The target was enoyl-CoA hydratase from Mycosphaerellaceae.

Target sequence: MSTLSSSTEARTFIIKIHETCTALRKIPVPVIAKIHGLCFGAGLEIAASCDFRIATRNSVFAMPEVQVGIPSVVEAALLPLLIGMGRTRRLVFLGEHVNAEEAERWGLIERVVEAEGELDEVVGEWVARICGMGPQAVRRQKVLIREWERGFGVEEGIEEGVEAFAGAFEDGGLEPREFMGRFLGRRRA

Starting minibinder: MSALPSLVELFPRDDDDDGTPHALVVEVGPDLDIDELREFFLEVARALNRGDSFRRVLLRPRRR

Co-folded model of the target and the binder:
């Protein structure tokens, strides 16, 4: 970044970051960002492009681009979805460093842990929970999340949800029947 | 075991239903290599959307 000297070079550089984040969002299963240390700029954009963010208490978050004369762009646009416009303005205009506890309180991340050992444990717990769900239901949910992120109206999101729900039954409801049976068996025996 | 052992982990189901990965973990720290991540995430996204085995698309260790 500090070696960029033309608009062509700058565009090429920033498009690579966007393509990385887009590829993350197109992964059809949940993606957890396991965060430690400094999570700044492109790192925070990558983290924001994941479905979940779990961080150690010593982690620090920032969008410091204005301090070096450039705007926060591309996947910084996801930040208002996580923390709202006011806190986004604090990040992108002030270059504010936000600690992990405050980031969790803001909704920038979903969980803070004390150290890397606990980080691995909590990530493992969340992964195990995801892996116990209906795999096609999870994939369909990821598609719906991407649709909601497009900023379309609530009514459009509802209509997409009806279509996704009906789609789960196109094969006669094999997955819903299997997982409902597991759920009801746990409760009834 | 790969050049990115701590950056990305792929999680197939633990039970006997199938071996398809259901979750992915990305380590985010100060040592991100954007070019490697870009190629890897593109390959993973394509493979998972097609139903291909992910193991064929993992990034190789960086070598000298």
């Amino acid at each position: 970044m500090s070696t960029l000297s033309s608009s062509t070079e700058a565009r090429t550089f920033i498009i690579k970051i966007h393509e990385t984040c887009t590829a993350l969002r197109k992964i059809p299963v949940p993606v957890i960002a396991k965060i430690h240390g400094l999570c700044f700029g492109a790192g925070l954009e990558i983290a924001a492009s994941c479905d979940f963010r779990i961080a150690t208490r010593n982690s620090v978050f920032a969008m410091p681009e204005v301090q070096v004369g450039i705007p926060s762009v591309v996947e910084a646009a996801l930040l208002p979805l996580l923390i709202g416009m006011g806190r986004t303005r604090r990040l992108v205009f002030l270059g504010e460093h936000v600690n992990a506890e405050e980031a969790e309180r803001w909704g920038l991340i979903e969980r803070v842990v004390e150290a890397e050992g606990e980080l691995d444990e909590v990530v493992g717990e969340w992964v195990a929970r995801i892996c116990g769900m209906g795999p096609q239901a999870v994939r369909r949910q990821k598609v719906l999340i991407r649709e909601w992120e497009r900023g379309f109206g609530v009514e459009e999101g509802i209509e997409e949800g009806v279509e996704a729900f009906a789609g789960a039954f196109e094969d006669g409801g094999l997955e819903p029947r299997e997982f409902m049976g597991r759920f009801l068996g746990r409760r009834r025996a | 075991m790969s050049a990115l052992p701590s950056l990305v982990e792929l999680f197939p189901r633990d039970d006997d239903d199938d071996g398809t990965p259901h979750a992915l973990v990305v380590e985010v720290g100060p040592d991100l290599d954007i070019d490697e991540l870009r190629e890897f995430f593109l390959e993973v996204a394509r493979a998972l959307n097609r139903g291909d085995s992910f193991r064929r698309v993992l990034l190789r260790p960086r070598r000298r």

All structures and effects on binding described here were computed by a model, and none was measured.

## Positions 13 and 27

The first variant had alanine in place of the binder's Arg13 and leucine in place of Glu27. Predicted affinity was essentially unchanged, and the starting design remained the reference. Ala13 gave up contact with the target's Pro135, but also removed a positive charge near its Arg182. Leu27 still lay against the target's Lys34 and His36, without the hydrogen bond to the latter. Either these interactions mattered little, or losses and gains cancelled.

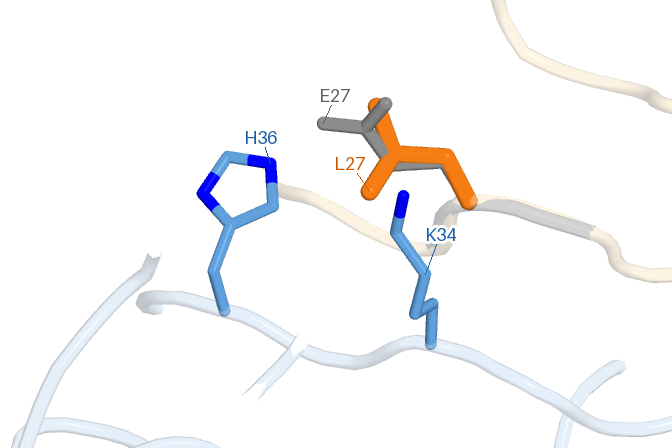
Leucine in place of Glu27 beside the target's Lys34 and His36, with the old side chain gray, the new one orange and target residues blue. Throughout, dashed lines are the polar contacts of just the one model drawn; a bond that most other predictions lack is treated as absent in the text.

## Position 22

With aspartate in place of His22, the binder was predicted to bind worse, and the change was dropped. Histidine had rested on the target's Cys131 and Pro135. Aspartate kept the first contact and traded the second for a salt bridge to the target's Arg139. The ion pair apparently did not repay the cost of putting a short, charged side chain on a largely nonpolar patch.

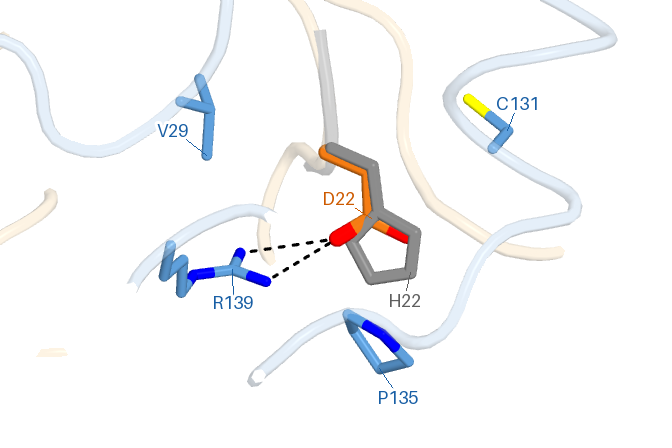
Aspartate in place of His22, with the target's Val29, Cys131, Pro135 and Arg139.

## Position 24

Isoleucine in place of the binder's Leu24 raised predicted affinity sharply, and this variant became the reference. The residue sat in the binder's second strand, hydrogen-bonded backbone to backbone with the target's Pro30 and Ile32. Leucine's side chain had met only Val31 of the target, whereas isoleucine also reached Ile27 and Val29. Moving the branch point probably gave a closer fit to this hydrophobic cluster.

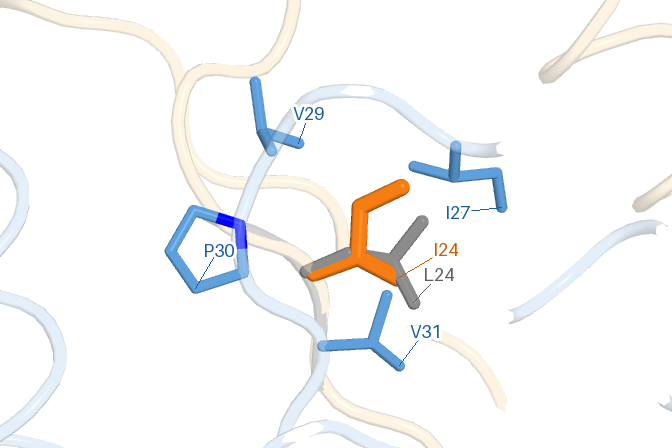
Isoleucine in place of Leu24, with the target's Ile27, Val29, Pro30 and Val31.

## Positions 22 and 23

Methionine in place of His22, together with tyrosine in place of Ala23, made the binder much less likely to bind, by the model. Neither was kept. Methionine preserved much of histidine's packing but lost the hydrogen bond that the reference made to the backbone of the target's Ile130. Tyrosine pressed against the target's Val127 and Cys131, which alanine had only grazed. Crowding was plausible, though the two effects could not be separated.

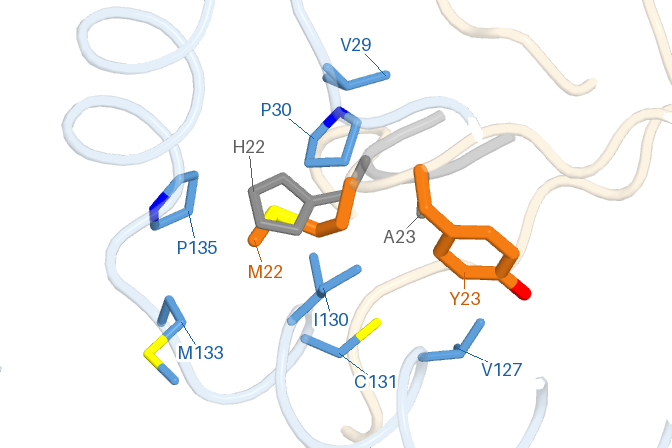
Methionine in place of His22 and tyrosine in place of Ala23, near the target's Val127, Ile130, Cys131 and Pro135.

## Positions 34 and 49

The binder's first helix received lysine in place of Ile34 and histidine in place of Asn49. Predicted affinity fell steeply, so the reference stood. Lys34 left the target's Lys16 and Ile17 for its Ala42 and Ile46, putting a charge among nonpolar groups. His49 lost both of asparagine's interactions, a hydrogen bond to the backbone of the target's Lys26 and contact with its Pro28. Either change could have been responsible.

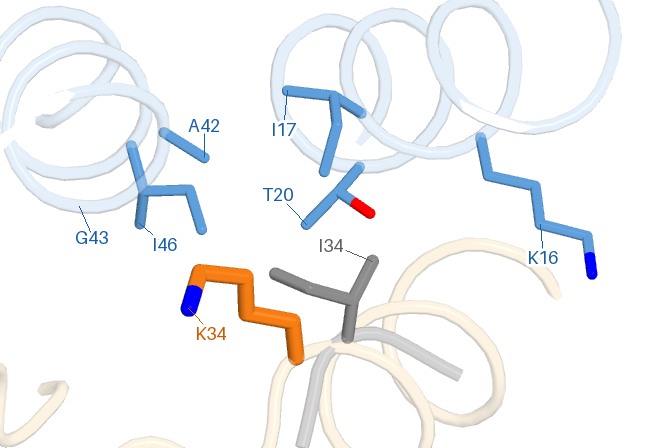
Lysine in place of Ile34, with the target's Lys16, Ile17, Ala42 and Ile46.

## Position 38

A variant with lysine in place of Arg38 was predicted to bind worse and was set aside. Like arginine, lysine lay along the target's Lys16 and Glu19 and formed a salt bridge with the glutamate; it also reached Thr20. The contacts did not explain the decline, although arginine's broad guanidinium group may pair better with a carboxylate.

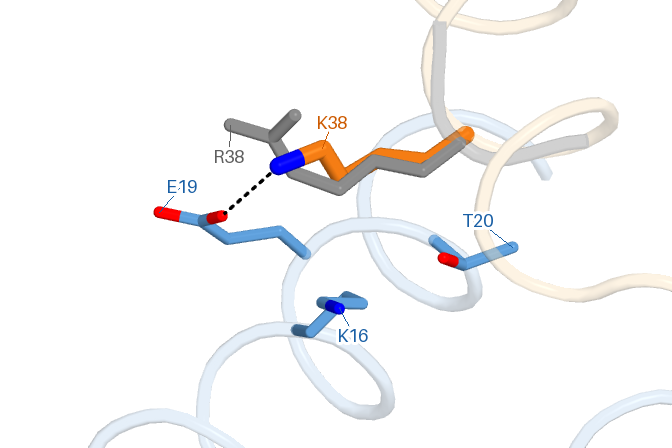
Lysine in place of Arg38, with the target's Lys16, Glu19 and Thr20.

## Positions 9 and 55

Arginine in place of Glu9 and asparagine in place of Arg55 left predicted affinity about level, and neither was carried forward. Glu9 had only brushed the target's Lys34, and Arg9 made no lasting contact. Position 55, in the binder's second helix, stayed clear of the target in both designs, which probably explained the tolerance.

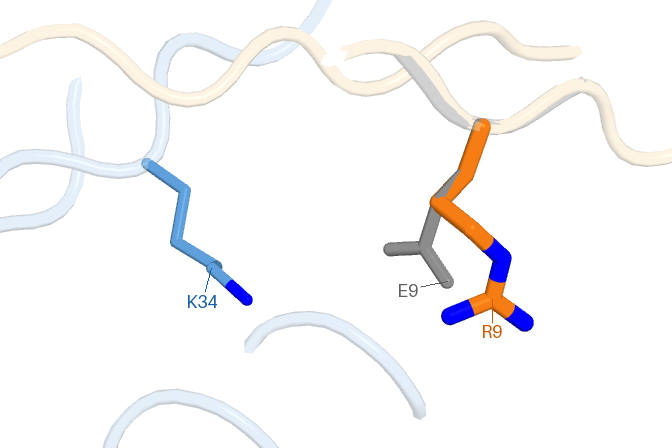
Arginine in place of Glu9, with the target's Lys34.

## Position 48

Aspartate in place of Leu48 caused a large fall in predicted affinity and was discarded. Leucine had covered the target's Pro28 while its backbone hydrogen-bonded to the target's Arg139. Aspartate held no stable contact, and interactions as far away as the binder's Arg13 and Arg38 were lost too. Leucine thus appeared to be a hydrophobic anchor that helped position the whole binder.

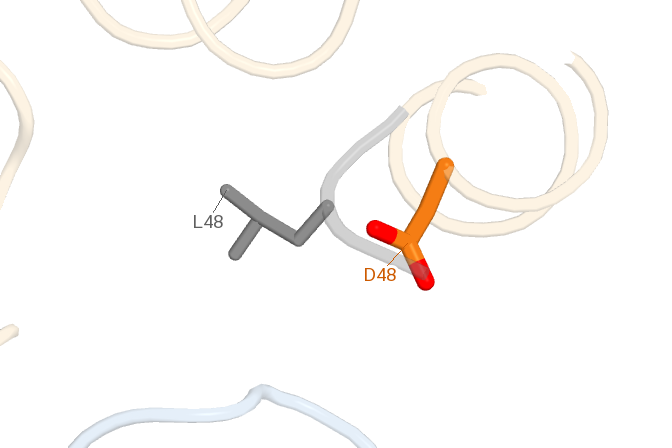
Aspartate in place of Leu48, with the old binder laid onto the new pose and no target residue near enough to draw.

## Positions 21 and 41

The next variant combined tryptophan in place of Pro21 with leucine in place of Phe41. By the model it was less likely to bind, and it was not adopted. Trp21 gained a backbone hydrogen bond to the target's Arg139. Leu41 kept phenylalanine's contacts with the target's Leu24 and Ile27 and added its Ala23. Meanwhile the binder's Arg13 lost its hold on the target, so a disturbed loop was as plausible a cause as the missing aromatic ring.

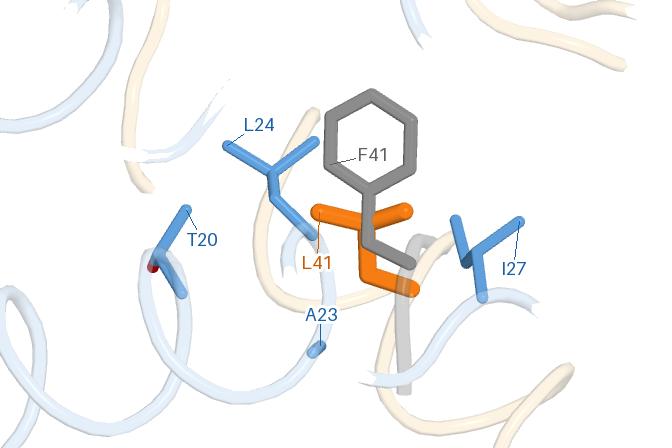
Leucine in place of Phe41, with the target's Thr20, Ala23, Leu24 and Ile27.

## Position 24 again

With valine in place of Ile24, the binder was predicted to bind far worse, and isoleucine was retained. Valine preserved the backbone hydrogen bonds and the contact with the target's Val31, but fell short of its Ile27 and Val29. Since both side chains branch at the beta carbon and favor strands, the difference probably lay in the reach of isoleucine's extra carbon.

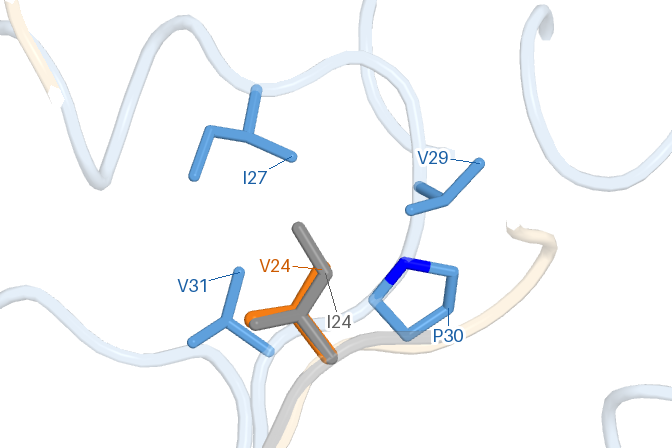
Valine in place of Ile24, with the target's Ile27, Val29, Pro30 and Val31.

## Position 23

Phenylalanine in place of the binder's Ala23 lowered predicted affinity, leaving the reference as it was. Where alanine had made only glancing contacts, the ring lay against the target's Pro30, Ile32, Val127 and Ile130. Farther along the strand, the binder's Glu27 lost its packing against the target's Lys34. The ring may have been too bulky to let the strand settle.

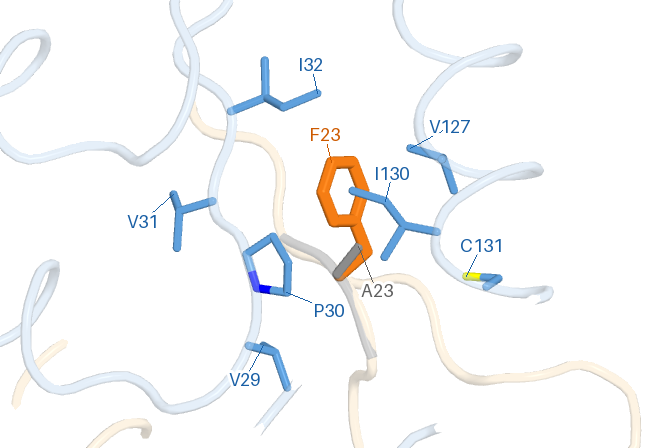
Phenylalanine in place of Ala23, with the target's Pro30, Ile32, Val127 and Ile130.

## Position 26

Predicted affinity scarcely moved with leucine in place of Val26, and valine stayed. Both residues made the same backbone hydrogen bonds to the target's Ile32 and Lys34. This position seemed to act chiefly through strand pairing, which either hydrophobic side chain could support.

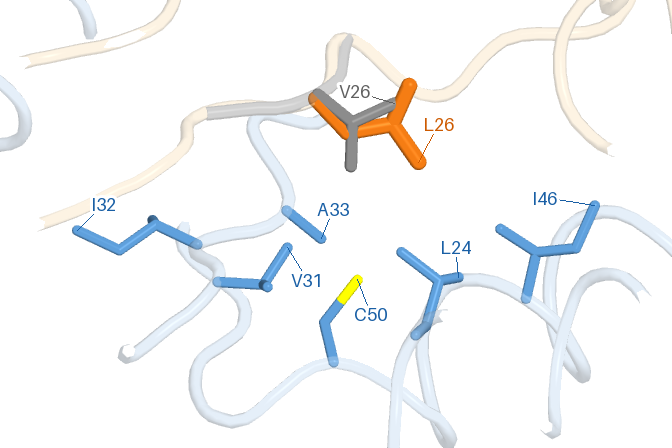
Leucine in place of Val26, with the target's Leu24, Val31, Ile32, Ala33, Ile46 and Cys50.

## Positions 13 and 22

Proline in place of Arg13, paired with aspartate in place of His22, was predicted to bind worse and was not kept. In the reference, Arg13 hydrogen-bonded to the backbone of the target's Cys131 and Met133, whereas proline made no sustained contact. Asp22 again bridged to the target's Arg139, sacrificing histidine's packing. Aspartate had already been unfavorable alone, so proline's share was uncertain.

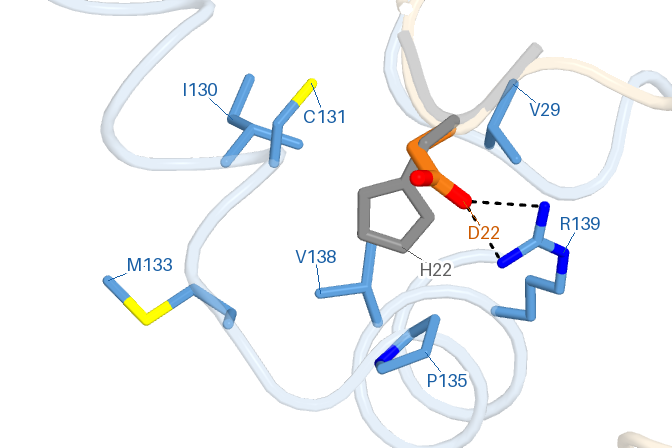
Aspartate in place of His22, with the target's Ile130, Cys131, Pro135, Val138 and Arg139.

## Position 23 again

Glycine in place of the binder's Ala23 made binding much less likely, by the model, and alanine was retained. The light contacts with the target's Val127, Ile130 and Cys131 disappeared, as did the hydrogen bonds from the binder's Arg13. Glycine probably left a gap and made the strand more flexible. Taken with phenylalanine, this suggested a site suited to a small side chain.

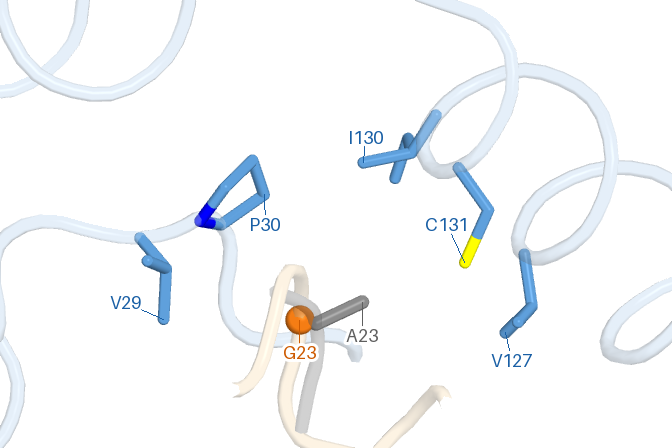
Glycine in place of Ala23, with the target's Val29, Pro30, Val127, Ile130 and Cys131.

## Positions 25 and 37

This variant carried methionine in place of Val25 and tyrosine in place of Leu37. Predicted affinity fell, and both were dropped. Methionine met the target's Lys34 and Val123 as valine had, and tyrosine, like leucine, only skimmed its Thr20. These similar contacts offered no clear explanation.

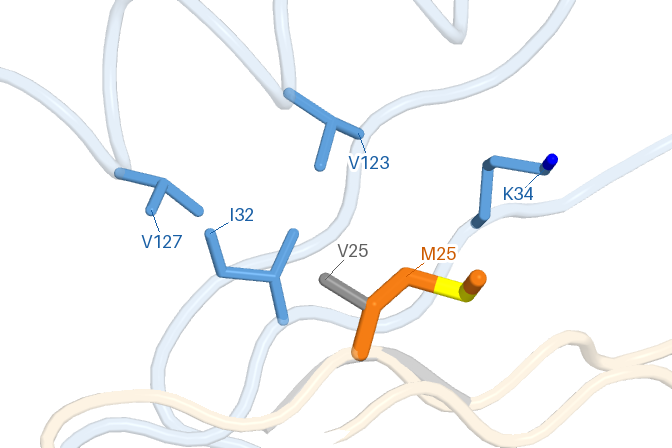
Methionine in place of Val25, with the target's Ile32, Lys34, Val123 and Val127.

## Positions 7 and 29

With asparagine in place of Leu7 and tyrosine in place of Gly29, the binder was predicted to bind better, and this variant became the reference. Position 7 had no steady target contact before or after, and Tyr29, like glycine, merely grazed the target's Leu38. Elsewhere the binder's Ala23 settled against the target's Ile130 as His22 withdrew from it. The contacts did not account for the gain, and neither change could be credited alone.

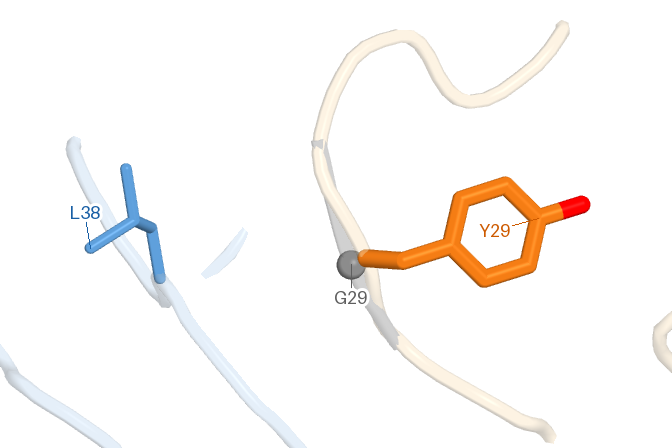
Tyrosine in place of Gly29, with the target's Leu38.

## Position 21

Valine in place of Pro21 made no real difference to predicted affinity, so proline remained. Both residues only skirted the target's Val29, with valine also brushing its Arg139. This loop position appeared too peripheral for a modest change to matter.

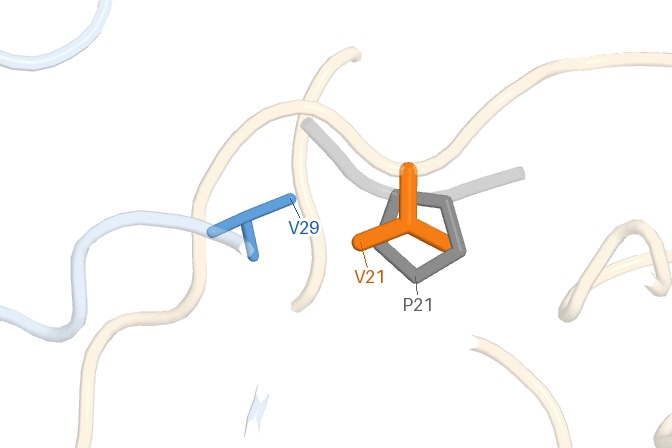
Valine in place of Pro21, with the target's Val29.

## Positions 23 and 24

A variant with valine in place of the binder's Ala23 and leucine in place of Ile24 was about as likely to bind as the reference, by the model, and did not replace it. Val23 added the target's Ile32 to the existing Ile130 contact. Leu24 lost the target's Val29 but, unlike the starting leucine, reached its Ile27. Valine may have compensated for leucine, which suggested that isoleucine's advantage depended on its surroundings.

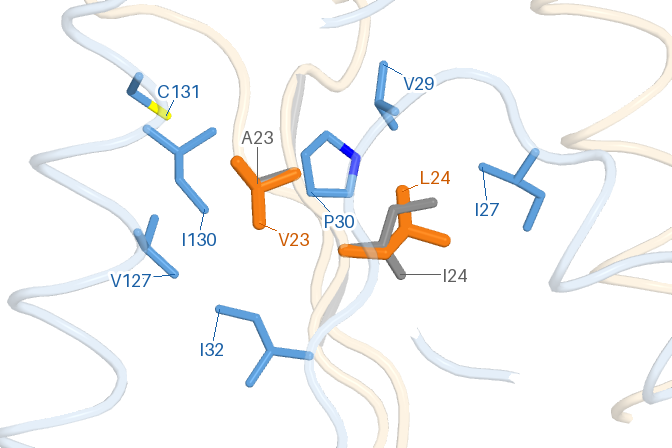
Valine in place of Ala23 and leucine in place of Ile24, with the target's Ile27, Val29, Ile32 and Ile130.

## The resulting design

The best design carried Asn7, Ile24 and Tyr29. It was predicted to bind far better than the start, with a confidently modelled interface.

Final sequence: MSALPSNVELFPRDDDDDGTPHAIVVEVYPDLDIDELREFFLEVARALNRGDSFRRVLLRPRRR

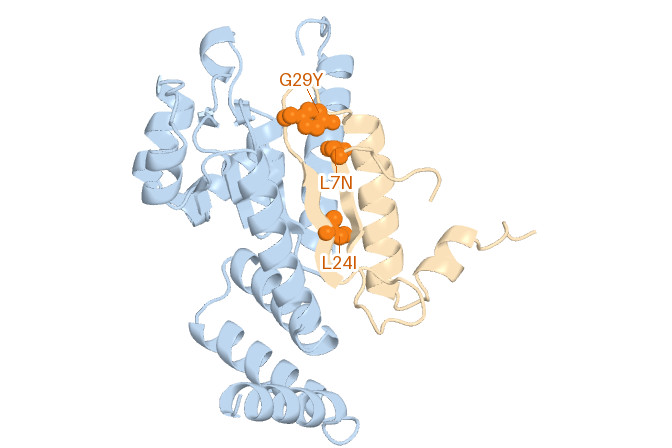
The final complex, with the target pale blue, the binder pale orange and side chains that differ from the start as orange spheres.

The predictions favored a binder strand paired with the target's backbone from Pro30 to Lys34, through binder positions 24, 26 and 28. Position 24 did best with a hydrophobic side chain that reached the target's Ile27, with isoleucine the best-supported choice. Position 23 suited a small nonpolar residue rather than glycine or an aromatic ring, and position 22 suited histidine over aspartate. Position 26 accepted valine or leucine.

Along the binder's first helix, the model favored leucine at 48 over the target's Pro28 and arginine at 38 opposite its Glu19. Ile34, Phe41 and Asn49 seemed worth keeping, as did the added Asn7 and Tyr29, though each was tested only alongside another change. Overall, the predictions favored closely fitted hydrophobic side chains around the paired strand, and disfavored charges on nonpolar patches, even when they gained a salt bridge.